Scientist: The target is a DUF2513 domain-containing protein from Vibrionales: MRIDVQYISSLLSVFLESDTAHITLSVLENAGVKIYTDDRKGLDEKFVFHAQLLVENGLVSDKDLRSDSLNTFGISYNKSGGTIVERDVRLTQQGHDFASALNNKEVLEKLKTELTNAPFRVLFDGSQKLLEHYLTKKLDALLA

The starting design is a 91-residue minibinder: GKVLTIKTQLDLTVNGYIDDDSGRMTVVKFVFKGQDFEIILNEDSKNKASITFRDDDGEDYALWIEWTVDSDNRVTALTIEFEGQTFTETQ

The predicted pose of the binder on its target:
């Protein structure tokens, strides 16, 4: 499965649009993120893939600032399936930086068109550089 | 500690364990077709949990669990959803 930057943008925007410090998997699902399979007897593979990337790269954490496994989202795997406990999840500073950059439509479109199939680090760094570029242009225009 | 027990006709029995001092749900244990499962809860847990699991024939299941609390955050009821059916036990 390949990284879907539009999917990440949509998922992280739920955190940005919340007026609470933390959200849960229920909040994500109610906002339209597909968490479960259609029969609700398993986890959606696209969600699992991207959730692992978010945790692995330190973009999300639990309220104790842990970001070392899917248990950050309240998800635990075992030999026969998975356990999900409703749990508070937050964006880290890096998570907020990425979410804010992807919330800029010009940044998101440039990443989708120019950095197709790029590694996560390149997408993250590219998002920060693109956002800085557009903000610098805006500041230059204001100061002229 | 108190235990809320839900016995079903679907080869499933669920036990919710409640701490006497706090009144919080601390663990949910269930038996399905003679196999034992558990969901460990801590102070960070909200009042919902689920578990997906597979039987010996490779069939997938999900158990959905929710409990209600009173104004002192003490558990008053356990509700489960399993195979399209809902069961509730109150104390």
């Amino acid at each position: 499965m390949r990284i879907d930057v539009q999917y990440i943008s949509s998922l992280l925007s739920v955190f940005l649009e919340s007026d609470t410090a933390h959200i849960t998997l229920s909040v994500l699902e109610n906002a339209g993120v597909k968490i479960y399979t259609d029969d609700r007897k398993g986890l959606d593979e696209k969600f699992v893939f991207h959730a692992q990337l978010l945790v692995e790269n330190g973009l999300v954490s639990d309220k104790d600032l842990r970001s070392d496994s899917l248990n950050t989202f309240g998800i635990s795997y075992n030999k026969s399936g998975g356990t999900i406990v409703e749990r508070d999840v937050r964006l880290t500073q890096q998570g907020h930086d990425f979410a804010s950059a992807l919330n800029n439509k010009e940044v998101l479109e440039k990443l989708k068109t120019e950095l197709t199939n790029a590694p996560f680090r390149v997408l993250f760094d590219g998002s920060q550089k693109l956002l800085e570029h557009y903000l610098t242009k805006k500041l230059d225009a204001l100061l002229a | 500690g108190k235990v809320l027990t839900i016995k079903t006709q679907l080869d499933l029995t669920v036990n919710g364990y409640i701490d006497d001092d706090s009144g919080r749900m601390t663990v949910v244990k269930f038996v399905f077709k003679g196999q034992d499962f558990e969901i460990i809860l801590n102070e960070d847990s909200k009042n919902k949990a689920s578990i997906t699991f597979r039987d010996d024939d490779g069939e997938d299941y999900a158990l959905w669990i929710e409990w209600t609390v009173d104004s002192d955050n003490r558990v008053t009821a356990l509700t489960i959803e399993f195979e399209g059916q809902t069961f509730t036990e109150t104390q």

Where do they meet?

Colleague: The structures and binding effects here are all computed predictions, not measurements. The binder's fifth strand pairs, backbone to backbone, with the target stretch from Ser80 to Glu86. Its fourth strand rests against target Thr83 and Val85, and its sixth reaches a target loop carrying Tyr36, Arg40 and Lys41.

Scientist: Is the binder predicted to be stickier with isoleucine in place of Ser50?

Colleague: Yes, far stickier in the model, and this mutant becomes the parent for further replacements. This fifth-strand position keeps its backbone hydrogen bond to target Ile84 and now packs against that residue too. Isoleucine suits strands and offers a nonpolar surface, which probably helps. The binder also gains polar contacts with target Arg40, though it loses some packing on Thr83 and Val85.

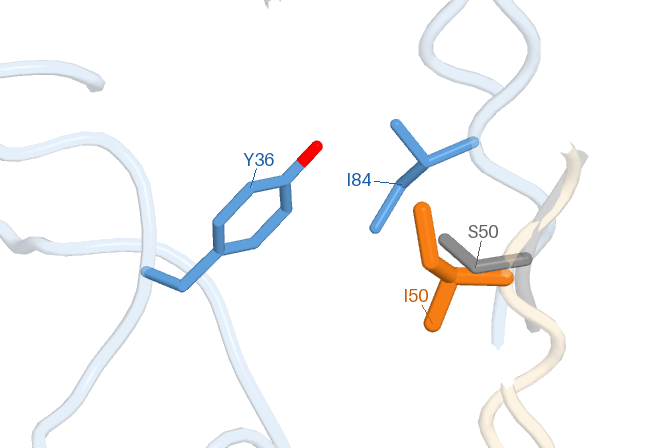
Isoleucine (orange) in place of Ser50 (gray), with target Tyr36 and Ile84 in blue. These views use one predicted model apiece and draw its polar contacts as dashes; some don't hold up in repeat predictions, and the text doesn't count them.

Scientist: Does histidine in place of Lys48 disrupt the modelled association?

Colleague: Yes, predicted association is badly disrupted, so the parent stays. This fifth-strand residue still lies against target Glu86 and gains hydrogen bonds to it and Ser26, while binder Glu81 loses its salt bridge to target Arg40. Those changes don't readily explain so large a drop.

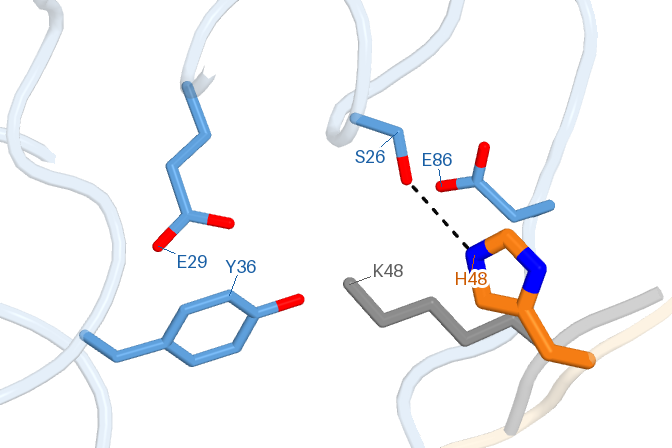
Histidine in place of Lys48, with target Ser26, Glu29, Tyr36 and Glu86.

Scientist: Which way does predicted affinity move with aspartate in place of Asn42 and phenylalanine in place of Thr52?

Colleague: Sharply upward in the model, and both enter the parent. Loop position 42 only grazes target Arg87 either way. On the fifth strand, phenylalanine gives up threonine's side-chain hydrogen bond to target Gly82, keeps the backbone pairing, and nestles among target Tyr36, Lys41, Gly42, Leu43 and Ile84. Filling that pocket plausibly helps, but this mutant can't separate the two replacements.

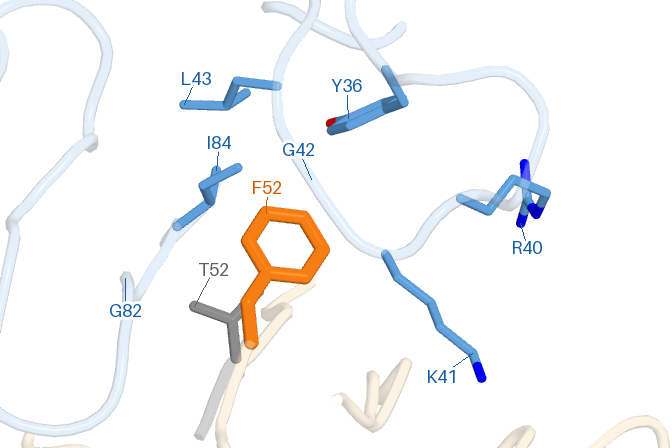
Phenylalanine in place of Thr52, with target Tyr36, Lys41, Gly42, Leu43 and Ile84.

Scientist: Should glycine in place of Asp44 make the binder stickier?

Colleague: No, it's predicted to be about equally sticky, and aspartate stays. Glycine loses this loop residue's salt bridges to target Lys63 and Arg87, but also removes a negative charge beside target Asp64. The effects may cancel.

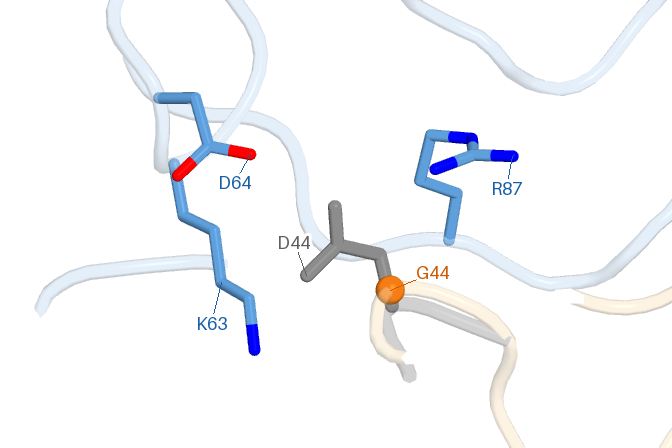
Glycine in place of Asp44, with target Lys63, Asp64 and Arg87.

Scientist: Is methionine in place of Leu41 expected to disrupt association?

Colleague: Yes, computed association weakens, so leucine stays. From the fourth strand it leans on target Val85, whereas methionine finds no lasting contact. A branched, less flexible side chain may fit better.

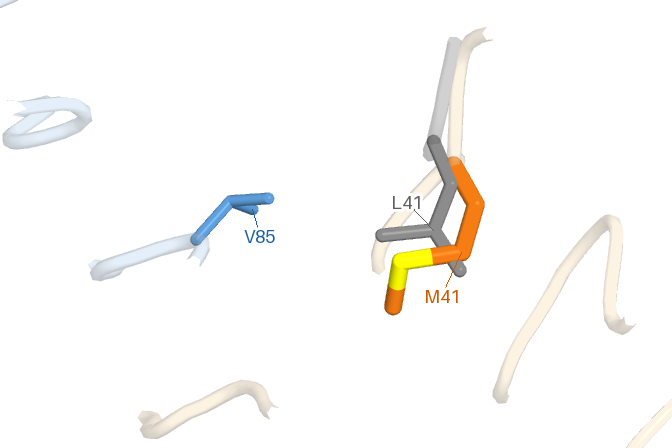
Methionine in place of Leu41, with target Val85.

Scientist: Where does computed affinity go with leucine in place of Phe52?

Colleague: Downward, by prediction, so the parent is unchanged. Leucine still touches target Lys41, Gly42 and Ile84, but no longer reaches Tyr36 or Leu43. It seems too small to fill the pocket.

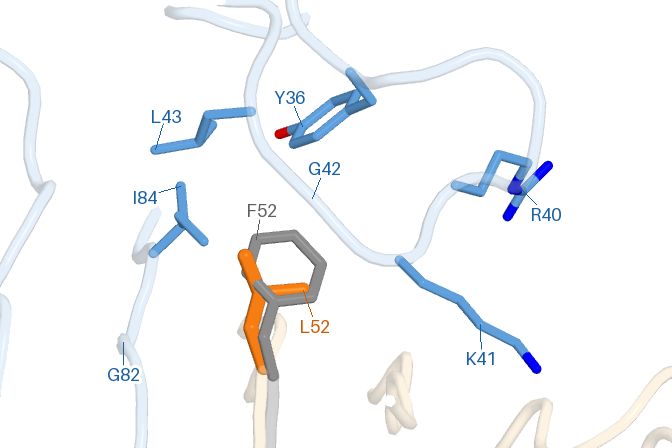
Leucine in place of Phe52, with target Tyr36, Lys41, Leu43 and Ile84.

Scientist: Do tyrosine in place of Asp44 and isoleucine in place of Ser45 make the modelled binder stickier?

Colleague: No, it's predicted to be less sticky, and neither is kept. Tyrosine stays against target Lys63 but can't form salt bridges. Isoleucine settles on target Val85, which serine only brushed, while binder Ile39 and Leu41 lose their packing. Since glycine also drops the bridges without evident cost, added bulk in this loop is the likelier trouble.

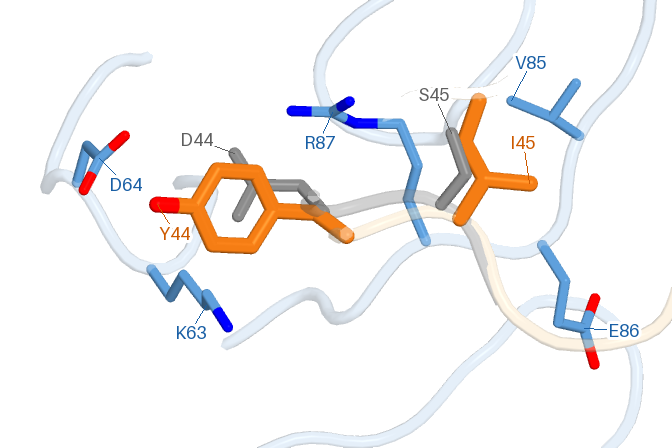
Tyrosine in place of Asp44 and isoleucine in place of Ser45, with target Lys63, Val85 and Arg87.

Scientist: On the present parent, does histidine in place of Lys48 disrupt predicted association?

Colleague: Yes, severely in the model, so lysine remains. Here lysine hydrogen-bonds to target Ser26. Histidine loses that bond but keeps the contacts with target Glu86, and packing on target Val85 and Arg87 is lost elsewhere. Histidine fares badly with or without the Ser26 bond, so lysine's charge or reach may be what matters.

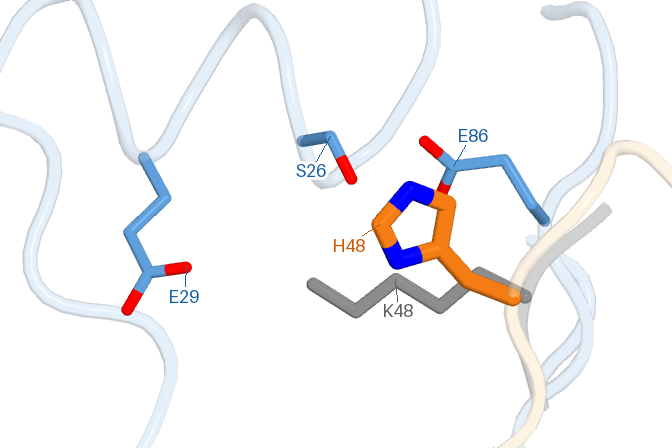
Histidine in place of Lys48, with target Ser26, Glu29 and Glu86.

Scientist: Which direction does modelled affinity take with methionine in place of Trp64?

Colleague: The prediction is downward, and tryptophan stays. From the sixth strand it covers target Tyr36 and Arg40 and hydrogen-bonds to the Arg40 backbone. Methionine, lacking both the broad ring and its hydrogen-bond donor, makes no persistent contact.

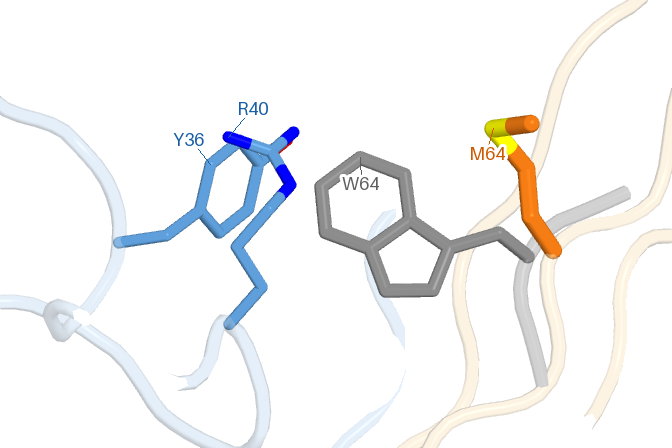
Methionine in place of Trp64, with target Tyr36 and Arg40.

Scientist: Is a stickier binder expected with asparagine in place of Phe52?

Colleague: No, a far less sticky one is predicted, so it's dropped. Asparagine keeps the backbone bond to target Gly82 and adds a hydrogen bond to target Tyr77, but all the ring's packing disappears. A polar contact apparently can't make up for an unfilled pocket.

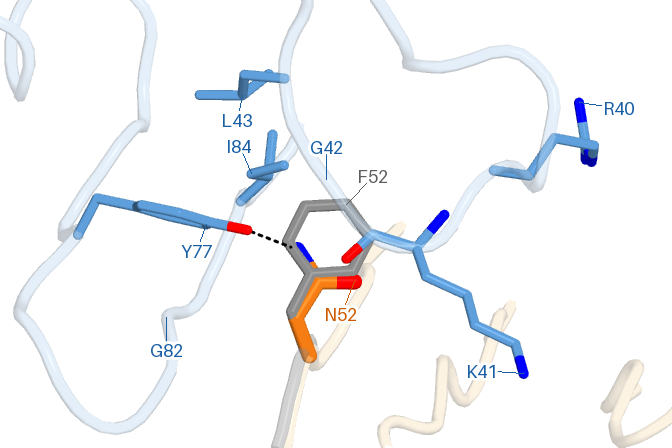
Asparagine in place of Phe52, with target Leu43, Tyr77, Gly82 and Ile84.

Scientist: Do asparagine in place of Lys46 and glutamate in place of Trp64 disrupt computed association?

Colleague: Yes, the predicted disruption is large, and the parent stands. At loop position 46, a salt bridge to target Asp88 becomes a hydrogen bond. Glutamate forms a salt bridge with target Arg40 but forfeits tryptophan's packing and its bond to that residue's backbone. Either replacement could contribute.

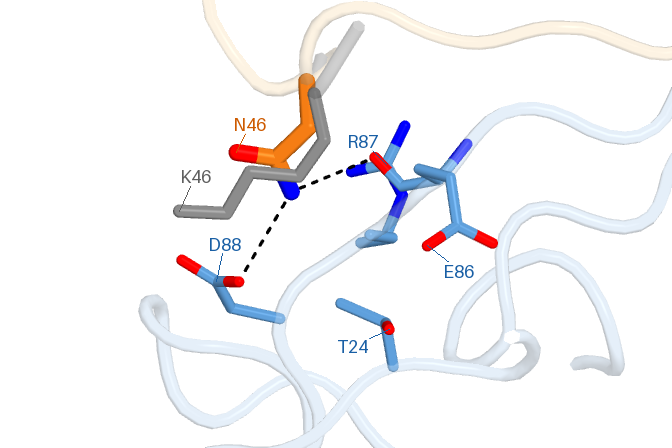
Asparagine in place of Lys46, with target Thr24, Glu86, Arg87 and Asp88.

Scientist: How does predicted affinity move with alanine in place of Ile50 and tyrosine in place of Phe52?

Colleague: Steeply downward in the model, so neither carries forward. Both keep their backbone pairing, but alanine loses the packing on target Tyr36 and Ile84. Tyrosine occupies much of the pocket yet also misses Tyr36. Uncovering that target residue may be costly, though the blame can't be divided.

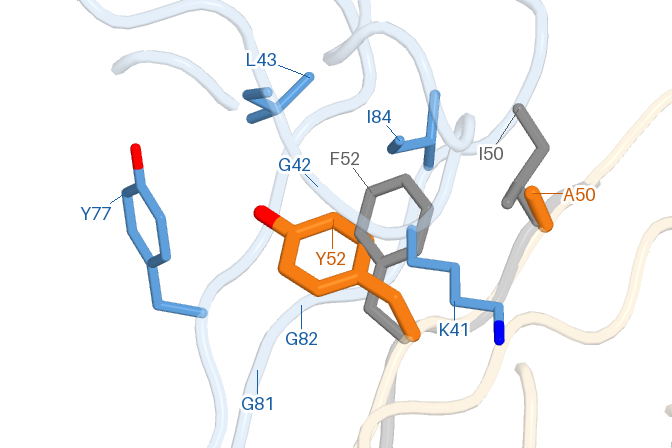
Alanine in place of Ile50 and tyrosine in place of Phe52, with target Lys41, Leu43, Gly81 and Ile84.

Scientist: Does methionine in place of Ile39 make the modelled binder stickier?

Colleague: No, less sticky by prediction, and isoleucine stays. Both reach target Thr83 from the fourth strand, so the local contact doesn't explain it. Farther off, binder Lys46 and Lys48 lose packing on target Arg87 and Glu86, respectively.

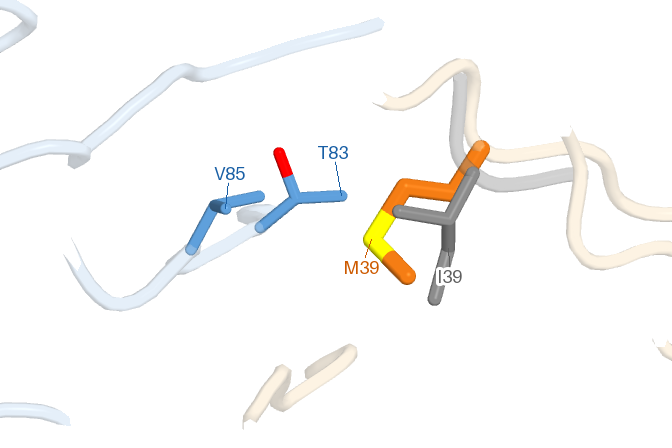
Methionine in place of Ile39, with target Thr83 and Val85.

Scientist: Are leucine in place of Ile51 and leucine in place of Phe52 expected to disrupt association?

Colleague: Yes, computed association suffers greatly, and both are set aside. Binder Leu51 rests on target Thr83, which isoleucine hardly reaches, but Leu52 again misses target Tyr36 and Leu43. The drop exceeds that for Leu52 alone, suggesting that Leu51 adds a cost despite its new contact.

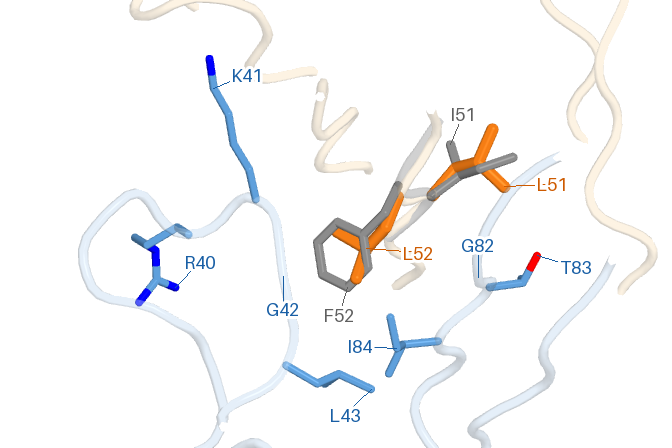
Leucines in place of Ile51 and Phe52, with target Lys41, Leu43, Thr83 and Ile84.

Scientist: Which way does computed affinity go with histidine in place of Lys46?

Colleague: It's predicted to fall, so lysine stays. Histidine preserves the backbone bond and packing around target Glu86, but trades the salt bridge to target Asp88 for a hydrogen bond. Asparagine makes the same trade, which suggests that a full positive charge matters here.

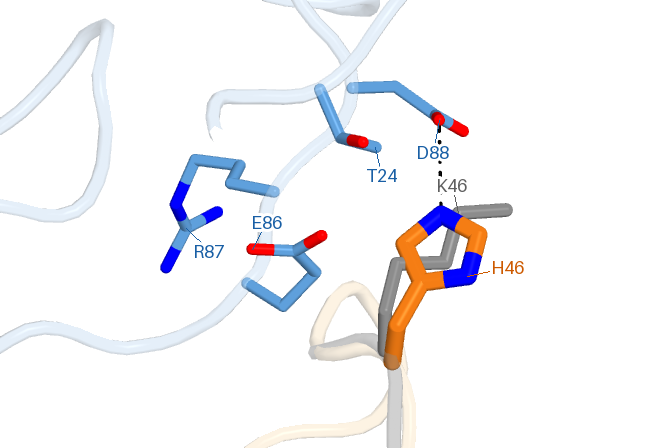
Histidine in place of Lys46, with target Glu86, Arg87 and Asp88.

Scientist: Is the binder predicted to be stickier with glutamine in place of Ile51?

Colleague: Yes, stickier in the model, and this mutant is the new parent. Where isoleucine only skims the target, glutamine lies against target Thr83 and hydrogen-bonds to it and to the Gly82 backbone. Its amide seems to suit this polar side of the paired strands, even though binder Asp44 loses its bridge to target Arg87.

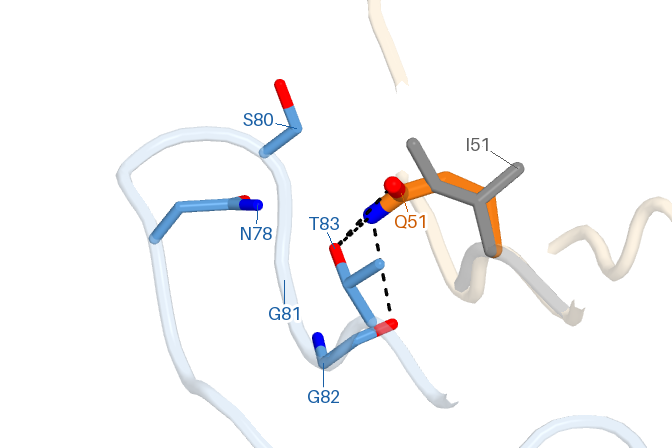
Glutamine in place of Ile51, with target Asn78, Ser80, Gly82 and Thr83.

Scientist: Does glutamine in place of Leu41 disrupt the modelled association?

Colleague: Yes, predicted association is disrupted, and leucine is retained. Glutamine scarcely meets target Val85, whose nonpolar side chain offers an amide no partner. As with methionine here, lost packing is the likely cause.

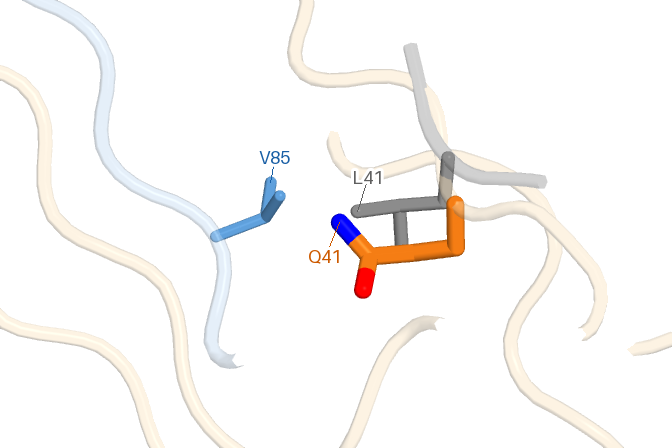
Glutamine in place of Leu41, with target Val85.

Scientist: Where does predicted affinity move with isoleucine in place of Ala62?

Colleague: Far downward in the model, so alanine stays. Either residue touches target Lys41 from the sixth strand. With isoleucine, though, binder Asp60 loses its backbone hydrogen bond to that lysine, and binder Trp64 and Glu81 lose their polar links to target Arg40. The extra bulk may displace the target loop.

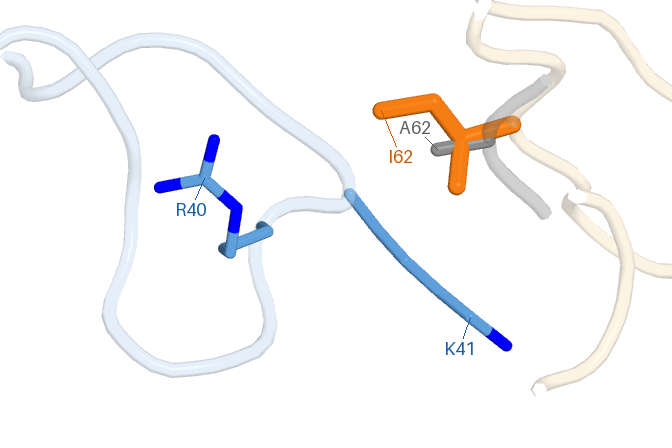
Isoleucine in place of Ala62, with target Arg40 and Lys41.

Scientist: Is asparagine in place of Asp44 expected to make the binder stickier?

Colleague: No, about equally sticky by prediction, so the parent remains. Asparagine exchanges the salt bridge to target Lys63 for a hydrogen bond to target Asp64. As with glycine, lost attraction and relieved repulsion may balance.

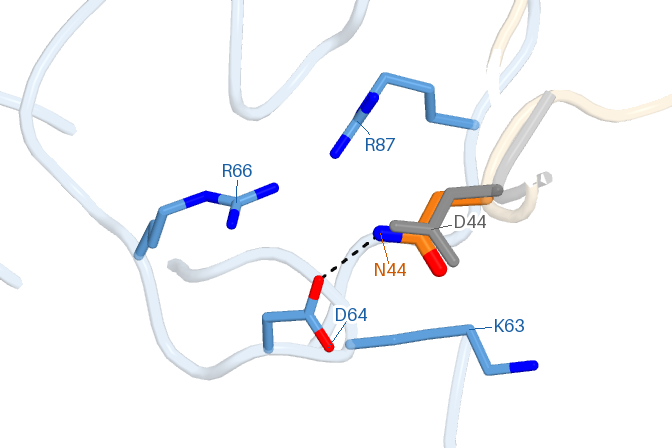
Asparagine in place of Asp44, with target Lys63, Asp64, Arg66 and Arg87.

Scientist: Which design comes out best overall?

Colleague: The one with aspartate in place of Asn42, isoleucine in place of Ser50, glutamine in place of Ile51 and phenylalanine in place of Thr52. It's predicted to bind far better than the start, with a confidently modelled interface in which binder Asp42 forms a salt bridge with target Arg87.

Its sequence is: GKVLTIKTQLDLTVNGYIDDDSGRMTVVKFVFKGQDFEIILDEDSKNKAIQFFRDDDGEDYALWIEWTVDSDNRVTALTIEFEGQTFTETQ

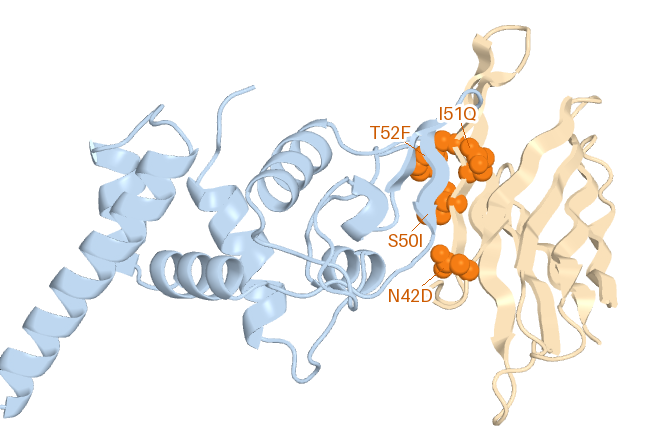
The whole final complex, with the target pale blue, the binder pale orange and the side chains that differ from the start as orange spheres.

Scientist: So what does this target want from a binder?

Colleague: The predictions favor a strand paired with target Gly82 through Glu86, with side chains matched to each face. On one, binder Ile50 and Phe52 supply nonpolar bulk against target Tyr36 and Ile84. On the other, binder Gln51 offers hydrogen bonds around target Thr83. Flanking these on the binder, they favor branched nonpolar residues at 39 and 41, lysines at 46 and 48, tryptophan's broad ring at 64 and a small residue at 62. Position 44 tolerates glycine or asparagine.

They disfavor a smaller or polar residue at binder position 52, bulk at 62, histidine at 46 or 48, glutamine at 41, and methionine at 39, 41 or 64. New polar contacts seem to pay when they add to the packing, and not when they replace it.